The target was an acetyltransferase from Cytophagales.

Target sequence: MQNPVIILGAQELGVLALDAFQSNDVVVYCFLDDQVALQQKEVNEITVMGNTEDEKILKLLGKKCDVFVAAEDMAARKSLVKMLKEEYQVVPVNAIHKFSYVSEHAWLGHGNFIQAGAIVNANAKIGENCLIGSRAVVDAHAELGDNVQLGPGAMINPGVTVGEGAFIGTGAIVVSGVKIGKNARVGAGAVVIADVPAKQTVFGNPAKAV

Starting minibinder sequence: MLTLQERKLLKRARQAYRNILYFVAFAFDTDGDDEFSKEARELFKKQAERWAKRFVSLIDEFEEELKK

Backbone model:
Amino acid sequence: MQNPVIILGAQELGVLALDAFQSNDVVVYCFLDDQVALQQKEVNEITVMGNTEDEKILKLLGKKCDVFVAAEDMAARKSLVKMLKEEYQVVPVNAIHKFSYVSEHAWLGHGNFIQAGAIVNANAKIGENCLIGSRAVVDAHAELGDNVQLGPGAMINPGVTVGEGAFIGTGAIVVSGVKIGKNARVGAGAVVIADVPAKQTVFGNPAKAV
Amino acid sequence: MLTLQERKLLKRARQAYRNILYFVAFAFDTDGDDEFSKEARELFKKQAERWAKRFVSLIDEFEEELKK
């Protein structure tokens, strides 16, 4: 019997994570969220029981509850993951929607979110704490570093590498074998046909530096 | 023939029932007698009670919807 999950964040990503857990019959214990207005309110029938530092709830981690970090902002997500590891000795579980496809031959680290309709194909490798948007594709032999975010419908073609912290916008296409550098940003709808250096932002079809 | 609203109420009731089963199982887990284990069981008992009340409320709402 899988442990109930505590979701950190009750915003849009948190609601999507709740849907993913429930799609697999995983029980969600509560939300935790720093917004005062949400305290003791329900989001889709799940109570927001405290802020993200609530020790009374977080003491359940490791033995009675698992945790998922539903923070879209990368800095916030990294901070919460660090707190969980250092103070509670846990890492987040994966949230994988039942209507996604994740190949048995793919490799996934911890704390990833694979949304409905997303595809992770054979021999793909995904690091830790990545956000894989609805209908996004991580194709065969593609590799994502930690904290990568793929927008809805992003297409990561075979053999692409995406560096840690990179952002791939909604509906962007990265052509086979391209290398996307750490913290690079690819604009929505871009078609990337050449390597993108670290921290570079590109837009357009074909994608060009801005 | 159930309406869309009636079907949604039953689905929510099924989820509430699943939550009851899980929280009851954790509330009656006898592993450990330390203060942490006792506090955790109490928290799970409160969750089970909350979801049991929700389940009854959903069934009442479903019955009201059928009268329409």

All structures and binding effects described here came from computational prediction, and none was measured.

## Design 1: A25E, L43M, Q47E

In the starting binder, the first baseline, A25 touched target M1 and L43 touched target L60, while Q47 lay against target Y29 and hydrogen-bonded to its backbone. The variant was predicted to be a weaker binder and was dropped.

E25 found no steady partner, M43 shifted to target K56 and I57, and E47 only grazed target M49. Glutamate cannot donate a hydrogen bond as glutamine does, which may explain the lost hold on Y29.

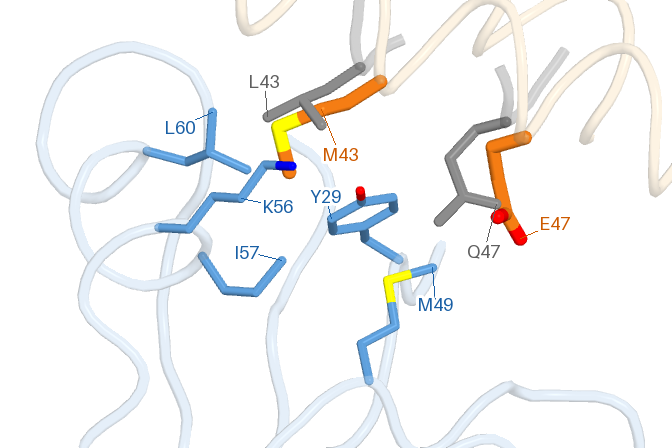
L43M and Q47E near target Y29, M49, K56, I57 and L60, with old side chains gray, new ones orange and target residues blue. Each close-up shows one of several predicted models, with close polar atoms joined by dashes; some don't hold up in repeat predictions, and the text doesn't count them.

## Design 2: F23Y, R54W

Binder F23 rested on target P4, V27 and Y29, and R54 formed salt bridges with target E42 and E45. The variant showed a large loss of predicted affinity and was discarded.

The binder adopted a different pose, with Y23 keeping only V27 and W54 brushing target D25. A hydroxyl on a nonpolar patch, the lost charge pairing, or both could have been responsible.

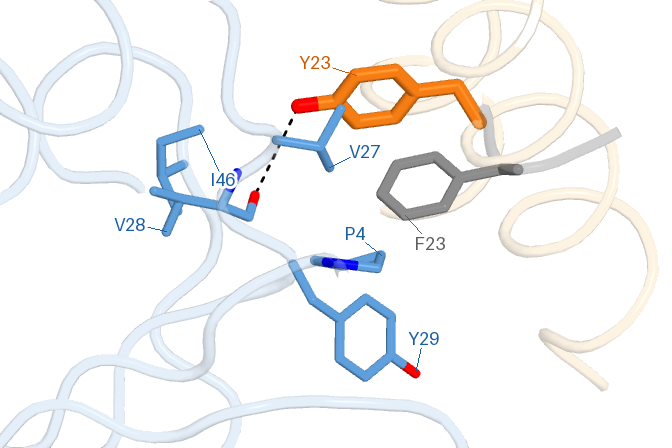
F23Y with target P4, V27, Y29 and I46.

## Design 3: A40S, L43M

Binder A40 sat against target K64, and L43 against target L60. With these substitutions, predicted affinity rose, and the design became the baseline.

S40 made only glancing contact with L60 and K64, while M43 covered both L60 and target I57. Flexible methionine may have spanned this greasy surface better, though neither substitution was tested alone. L43M had also been in design 1, so it did not guarantee a gain.

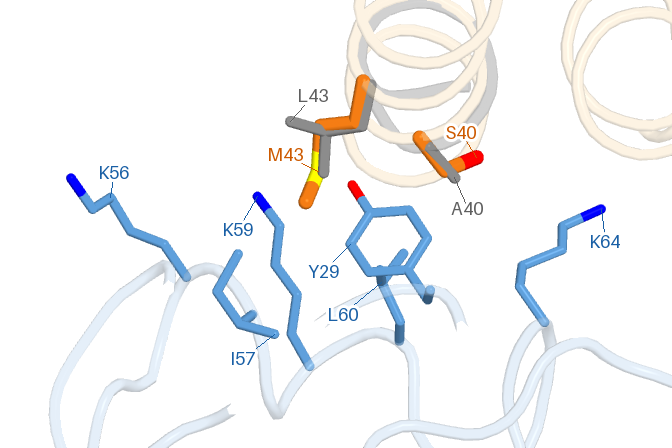
L43M and A40S with target I57, L60 and K64.

## Design 4: Y22M, F26K, E39K

Binder Y22 touched target M1 and V27, F26 touched target M1, P4 and K64, and E39 paired with target K59. Computed binding was essentially unaltered, and the baseline stayed.

M22 lay across M1, P4 and V27. K26 kept P4 and hydrogen-bonded to target N3 and the K64 backbone, while K39 had no stable partner. The new contacts may have offset the loss of the K59 salt bridge and of another between binder D29 and K64.

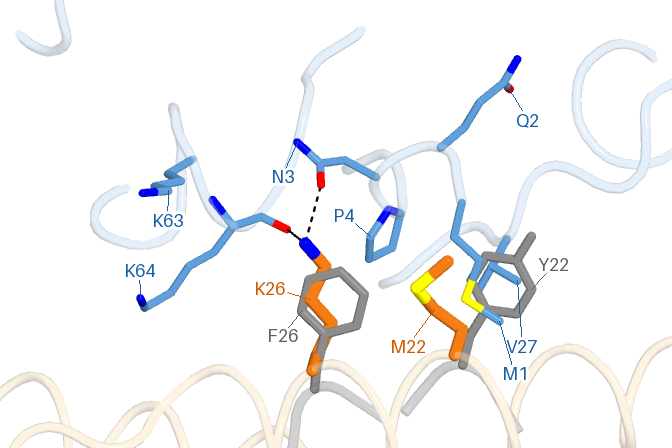
Y22M and F26K with target M1, N3, P4, V27 and K64.

## Design 5: F26K, R50H, R54Q

Binder F26 contacted target M1, P4 and K64. R50 formed a salt bridge with target E42 and hydrogen bonds to target T47 and the E45 backbone, while R54 paired with both glutamates. The variant ranked below the baseline in predicted binding and was not kept.

K26 touched M1 and bonded to target N3. H50 and Q54 still reached E42 and E45, but without salt bridges. Since F26K had been tolerated in design 4, removing positive charge from this acidic patch seemed the likelier cause.

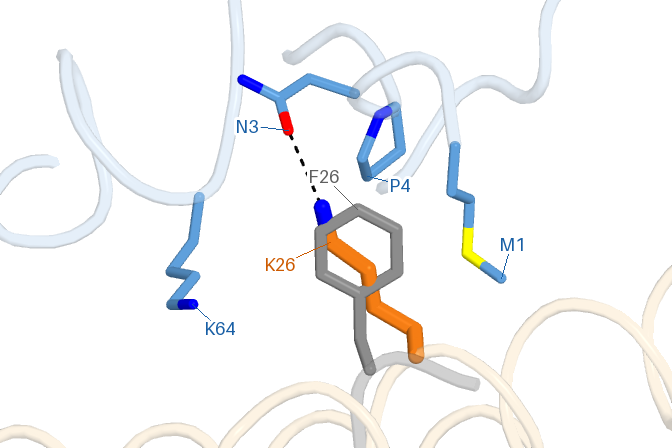
F26K with target M1, N3, P4 and K64.

## Design 6: F26I, D29S, F44K

Binder F26 lay on target M1, P4 and K64, D29 paired with K64, and F44 rested on K64 and target Y29. Predicted binding suffered badly, and the baseline stood.

The binder could not be placed reliably, so its new contacts were unknown. Replacing an aromatic ring with lysine beside K64, while removing a nearby acid, could plausibly have caused repulsion.

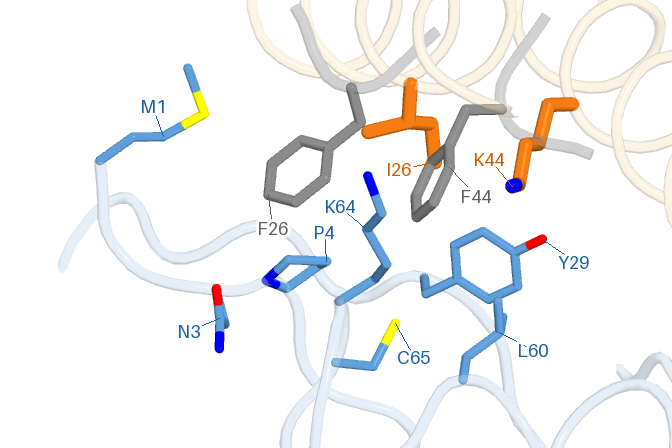
F44K and F26I with target M1, P4, Y29 and K64.

## Design 7: Q15R, F26M

Binder Q15 leaned on target Q22, and F26 on target M1, P4 and K64. This variant was modelled as a stronger binder and became the baseline.

R15 kept Q22, and M26 kept M1 and P4. Binder Y22 gained a hydrogen bond to the target Q2 backbone, and binder T30 gained one to K64, although binder R50 lost its salt bridge with target E42. A slimmer side chain at 26 may have let its neighbors settle closer, but R15 could also have contributed.

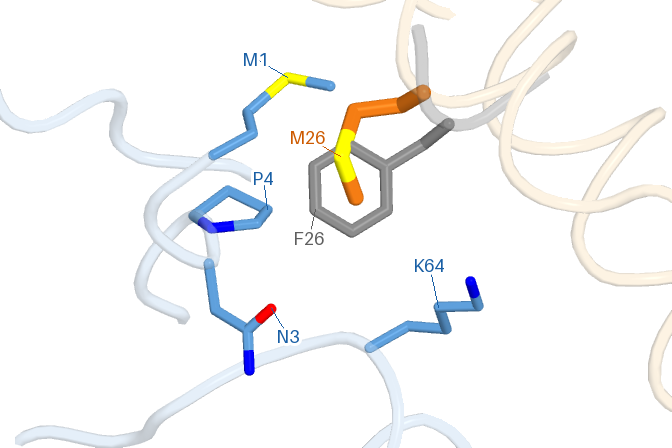
F26M with target M1, P4 and K64.

## Design 8: Y22L, E39D, R50T

Binder Y22 covered target M1, P4 and V27 and bonded to the Q2 backbone. E39 paired with target K59, while R50 now only skimmed target Q40, T47 and M49. Predicted affinity was roughly at parity, and the substitutions were not carried forward.

L22 retained P4 and V27, D39 preserved the salt bridge, and T50 had no lasting contact. Leucine apparently supplied enough nonpolar surface, and R50 had little to lose in this baseline.

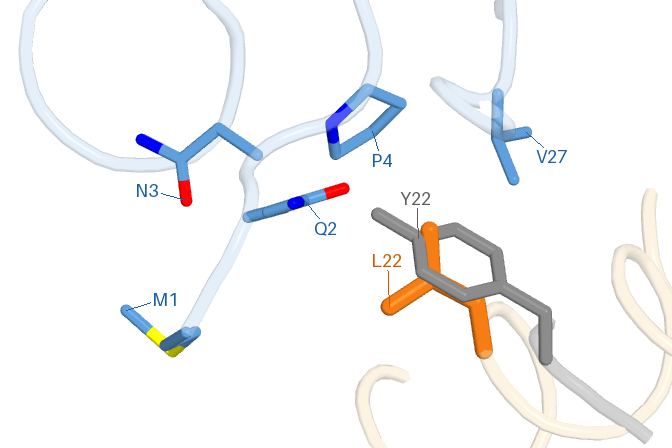
Y22L with target M1, Q2, P4 and V27.

## Design 9: A25L, F44I

Binder A25 touched target M1, and F44 lay against target Y29 and K64. With these substitutions, predicted affinity fell, so the baseline remained.

L25 hardly reached M1, and I44 kept only Y29. The hydrogen bonds from binder Y22 and T30 also disappeared. Isoleucine may have been too short to span Y29 and K64, or leucine too bulky to sit beside M1.

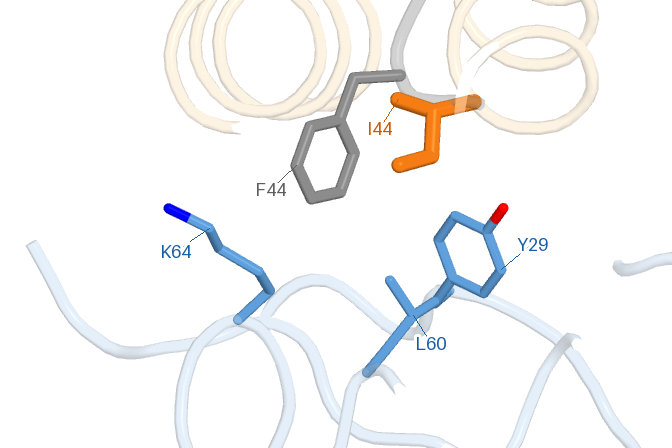
F44I with target Y29, L60 and K64.

## Design 10: D29P, F36I, L58F

Binder D29 paired with target K64, F36 nestled among target K59, L60, K63 and K64, and L58 grazed target E45. Computed binding was much weaker, and the design was set aside.

P29 lost the salt bridge, I36 reached only K64, and F58 settled against E45. Proline may have distorted the end of the first helix, and isoleucine probably could not replace a broad ring among the lysines' hydrocarbon stems.

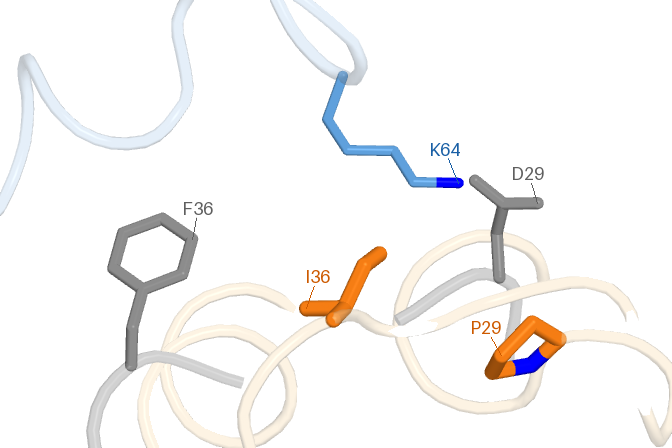
F36I and D29P near target K64, with the old binder laid onto the new pose.

## Design 11: R54K, L58I

Binder R54 lay against target E42 and E45, forming a salt bridge with E42 and hydrogen bonds to target T47 and the E45 backbone. L58 only brushed E45. The variant ranked about level with the baseline in predicted binding and was not adopted.

K54 kept just the salt bridge, and I58 stayed marginal. This suggested that charge mattered more here than arginine's additional hydrogen bonds.

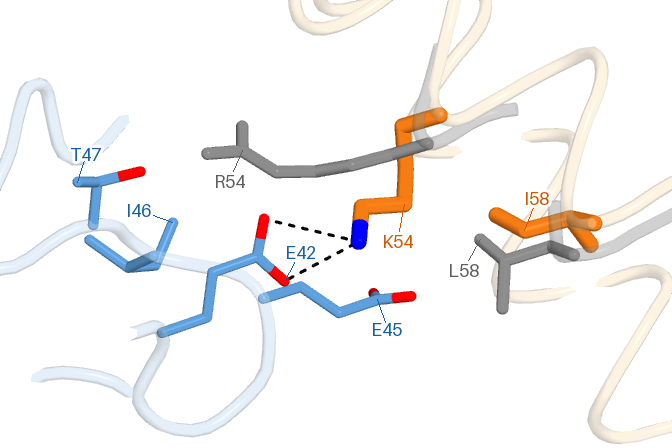
R54K and L58I with target E42, E45 and T47.

## Design 12: N19T, E39R, Q47I

Binder N19 skimmed target V27, E39 paired with target K59, and Q47 held target Y29 through side-chain contact and a backbone hydrogen bond. Predicted binding deteriorated sharply, leaving the baseline in place.

No trustworthy pose emerged. Charge reversal at 39 had been tolerated in design 4, so suspicion fell more on I47, whose side chain cannot hydrogen-bond, though it was not isolated.

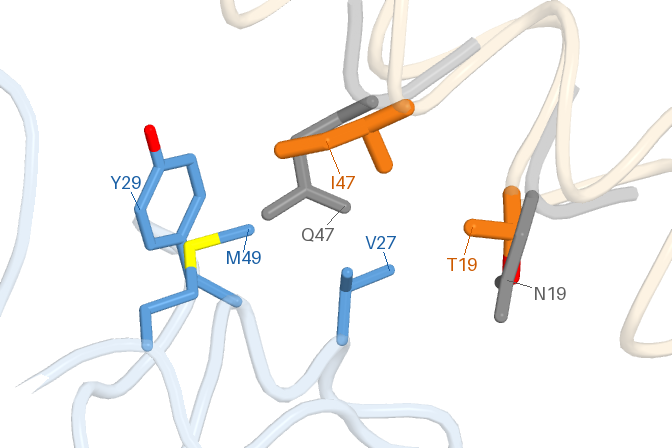
Q47I and N19T with target V27, Y29 and M49.

## Design 13: R54V, S57R, K67R

Binder R54 engaged target E42, E45 and T47, whereas S57 and K67 had no steady partners. The variant was predicted to be a stronger binder and became the baseline.

V54 rested on E45, R57 paired with E42, and R67 stayed off the interface. Binder R50 regained its salt bridge with E42 and its bond to the E45 backbone. The acidic patch thus seemed to need positive charge nearby, but not necessarily at 54.

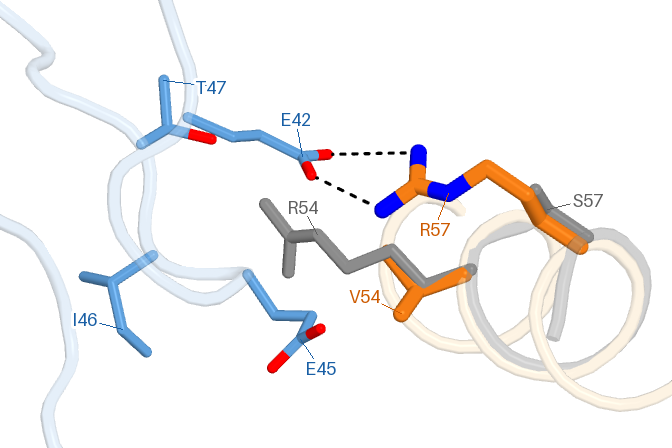
R54V and S57R with target E42, E45 and T47.

## Design 14: A25R, F36A

Binder A25 touched target M1, and F36 contacted target K59, L60, K63 and K64. The variant lost predicted affinity and was dropped.

R25 still touched M1, but A36 no longer engaged the target, and binder T30 let go of K64. As in design 10, losing the ring at 36 was a likely contributor.

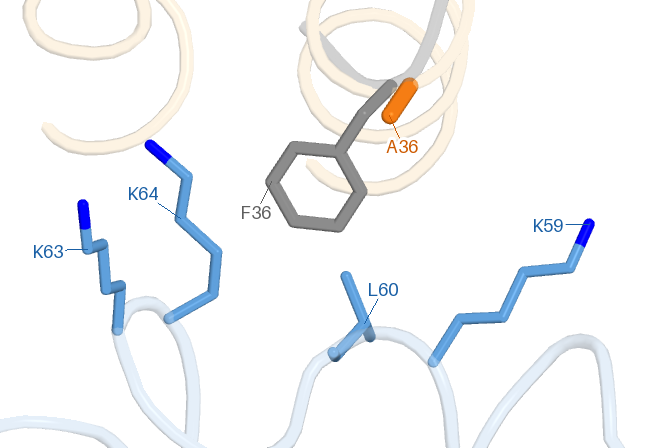
F36A with target K59, L60, K63 and K64.

## Design 15: R12E, F23I

Binder R12 formed a salt bridge with target E45, and F23 lay on target V27 and Y29. With this pair, predicted affinity fell steeply, and the baseline was retained.

E12 put negative charge beside E45, I23 kept only Y29, and binder R50 lost its pairing with target E42. Repulsion and poorer nonpolar coverage were both plausible causes.

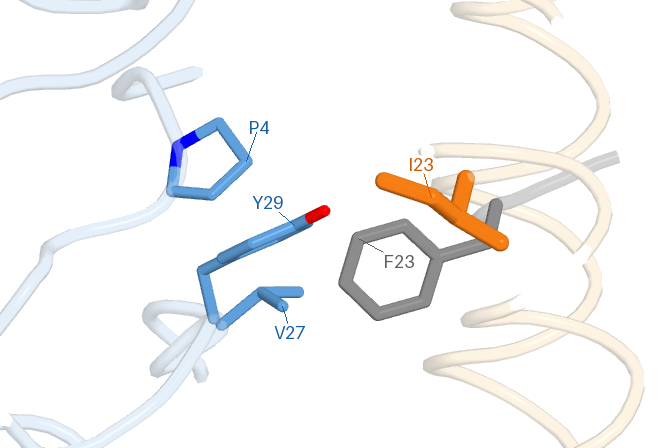
F23I with target P4, V27 and Y29.

## Design 16: R15Q, F23M, R57S

Binder R15 touched target Q22, F23 touched target V27 and Y29, and R57 paired with target E42. Computed binding was far weaker, and the design was not kept.

Q15 still met Q22, but M23 lost V27, S57 disengaged, and binder R50 lost its bonds to target E42, E45 and T47. The reversions at 15 and 57 undid parts of earlier gains, so F23M could not be blamed alone.

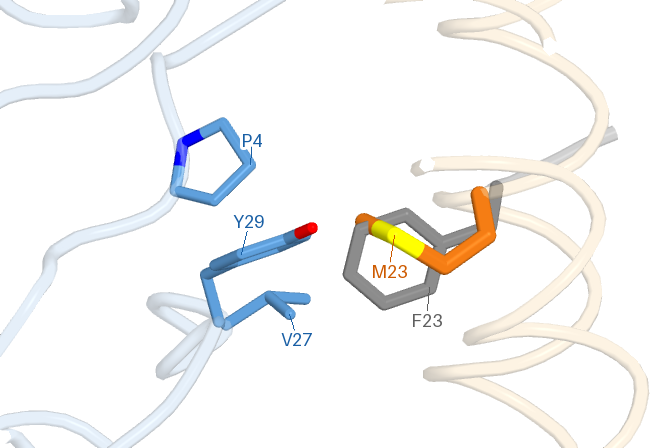
F23M with target P4, V27 and Y29.

## Final design and what the target favored

Design 13 was the best overall, with far stronger predicted binding than the start. It carried Q15R, F26M, A40S, L43M, R54V, S57R and K67R.

Final sequence: MLTLQERKLLKRARRAYRNILYFVAMAFDTDGDDEFSKESREMFKKQAERWAKVFVRLIDEFEEELRK

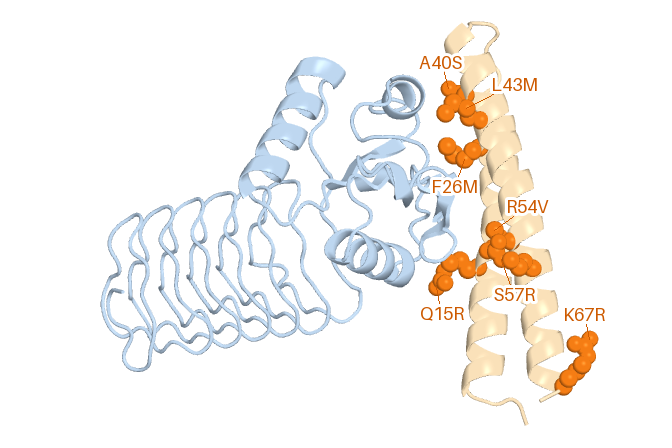
The whole final complex, with the target pale blue, the binder pale orange and side chains that differ from the start as orange spheres.

The predictions favored nonpolar coverage of target M1, P4, V27 and Y29. Binder positions 22 and 26 were adaptable, with tyrosine and methionine in the best design. In contrast, every design replacing F23 fared far worse, and every one enlarging A25 fared worse, always alongside other substitutions.

Around target Y29, L60 and K64, the predictions favored phenylalanine at binder 36 and 44, methionine at 43 reaching target I57, and glutamine at 47 bonding to the Y29 backbone. An acid at 39 paired with target K59 but appeared dispensable.

Target E42 and E45 were best matched by positive charge, supplied by binder R12, R50 and R57. The changes to avoid, on these predictions, were placing an acid beside E45, removing charge from that patch without replacing it, shrinking the phenylalanines at 23, 36 and 44, and giving up the hydrogen bond from Q47.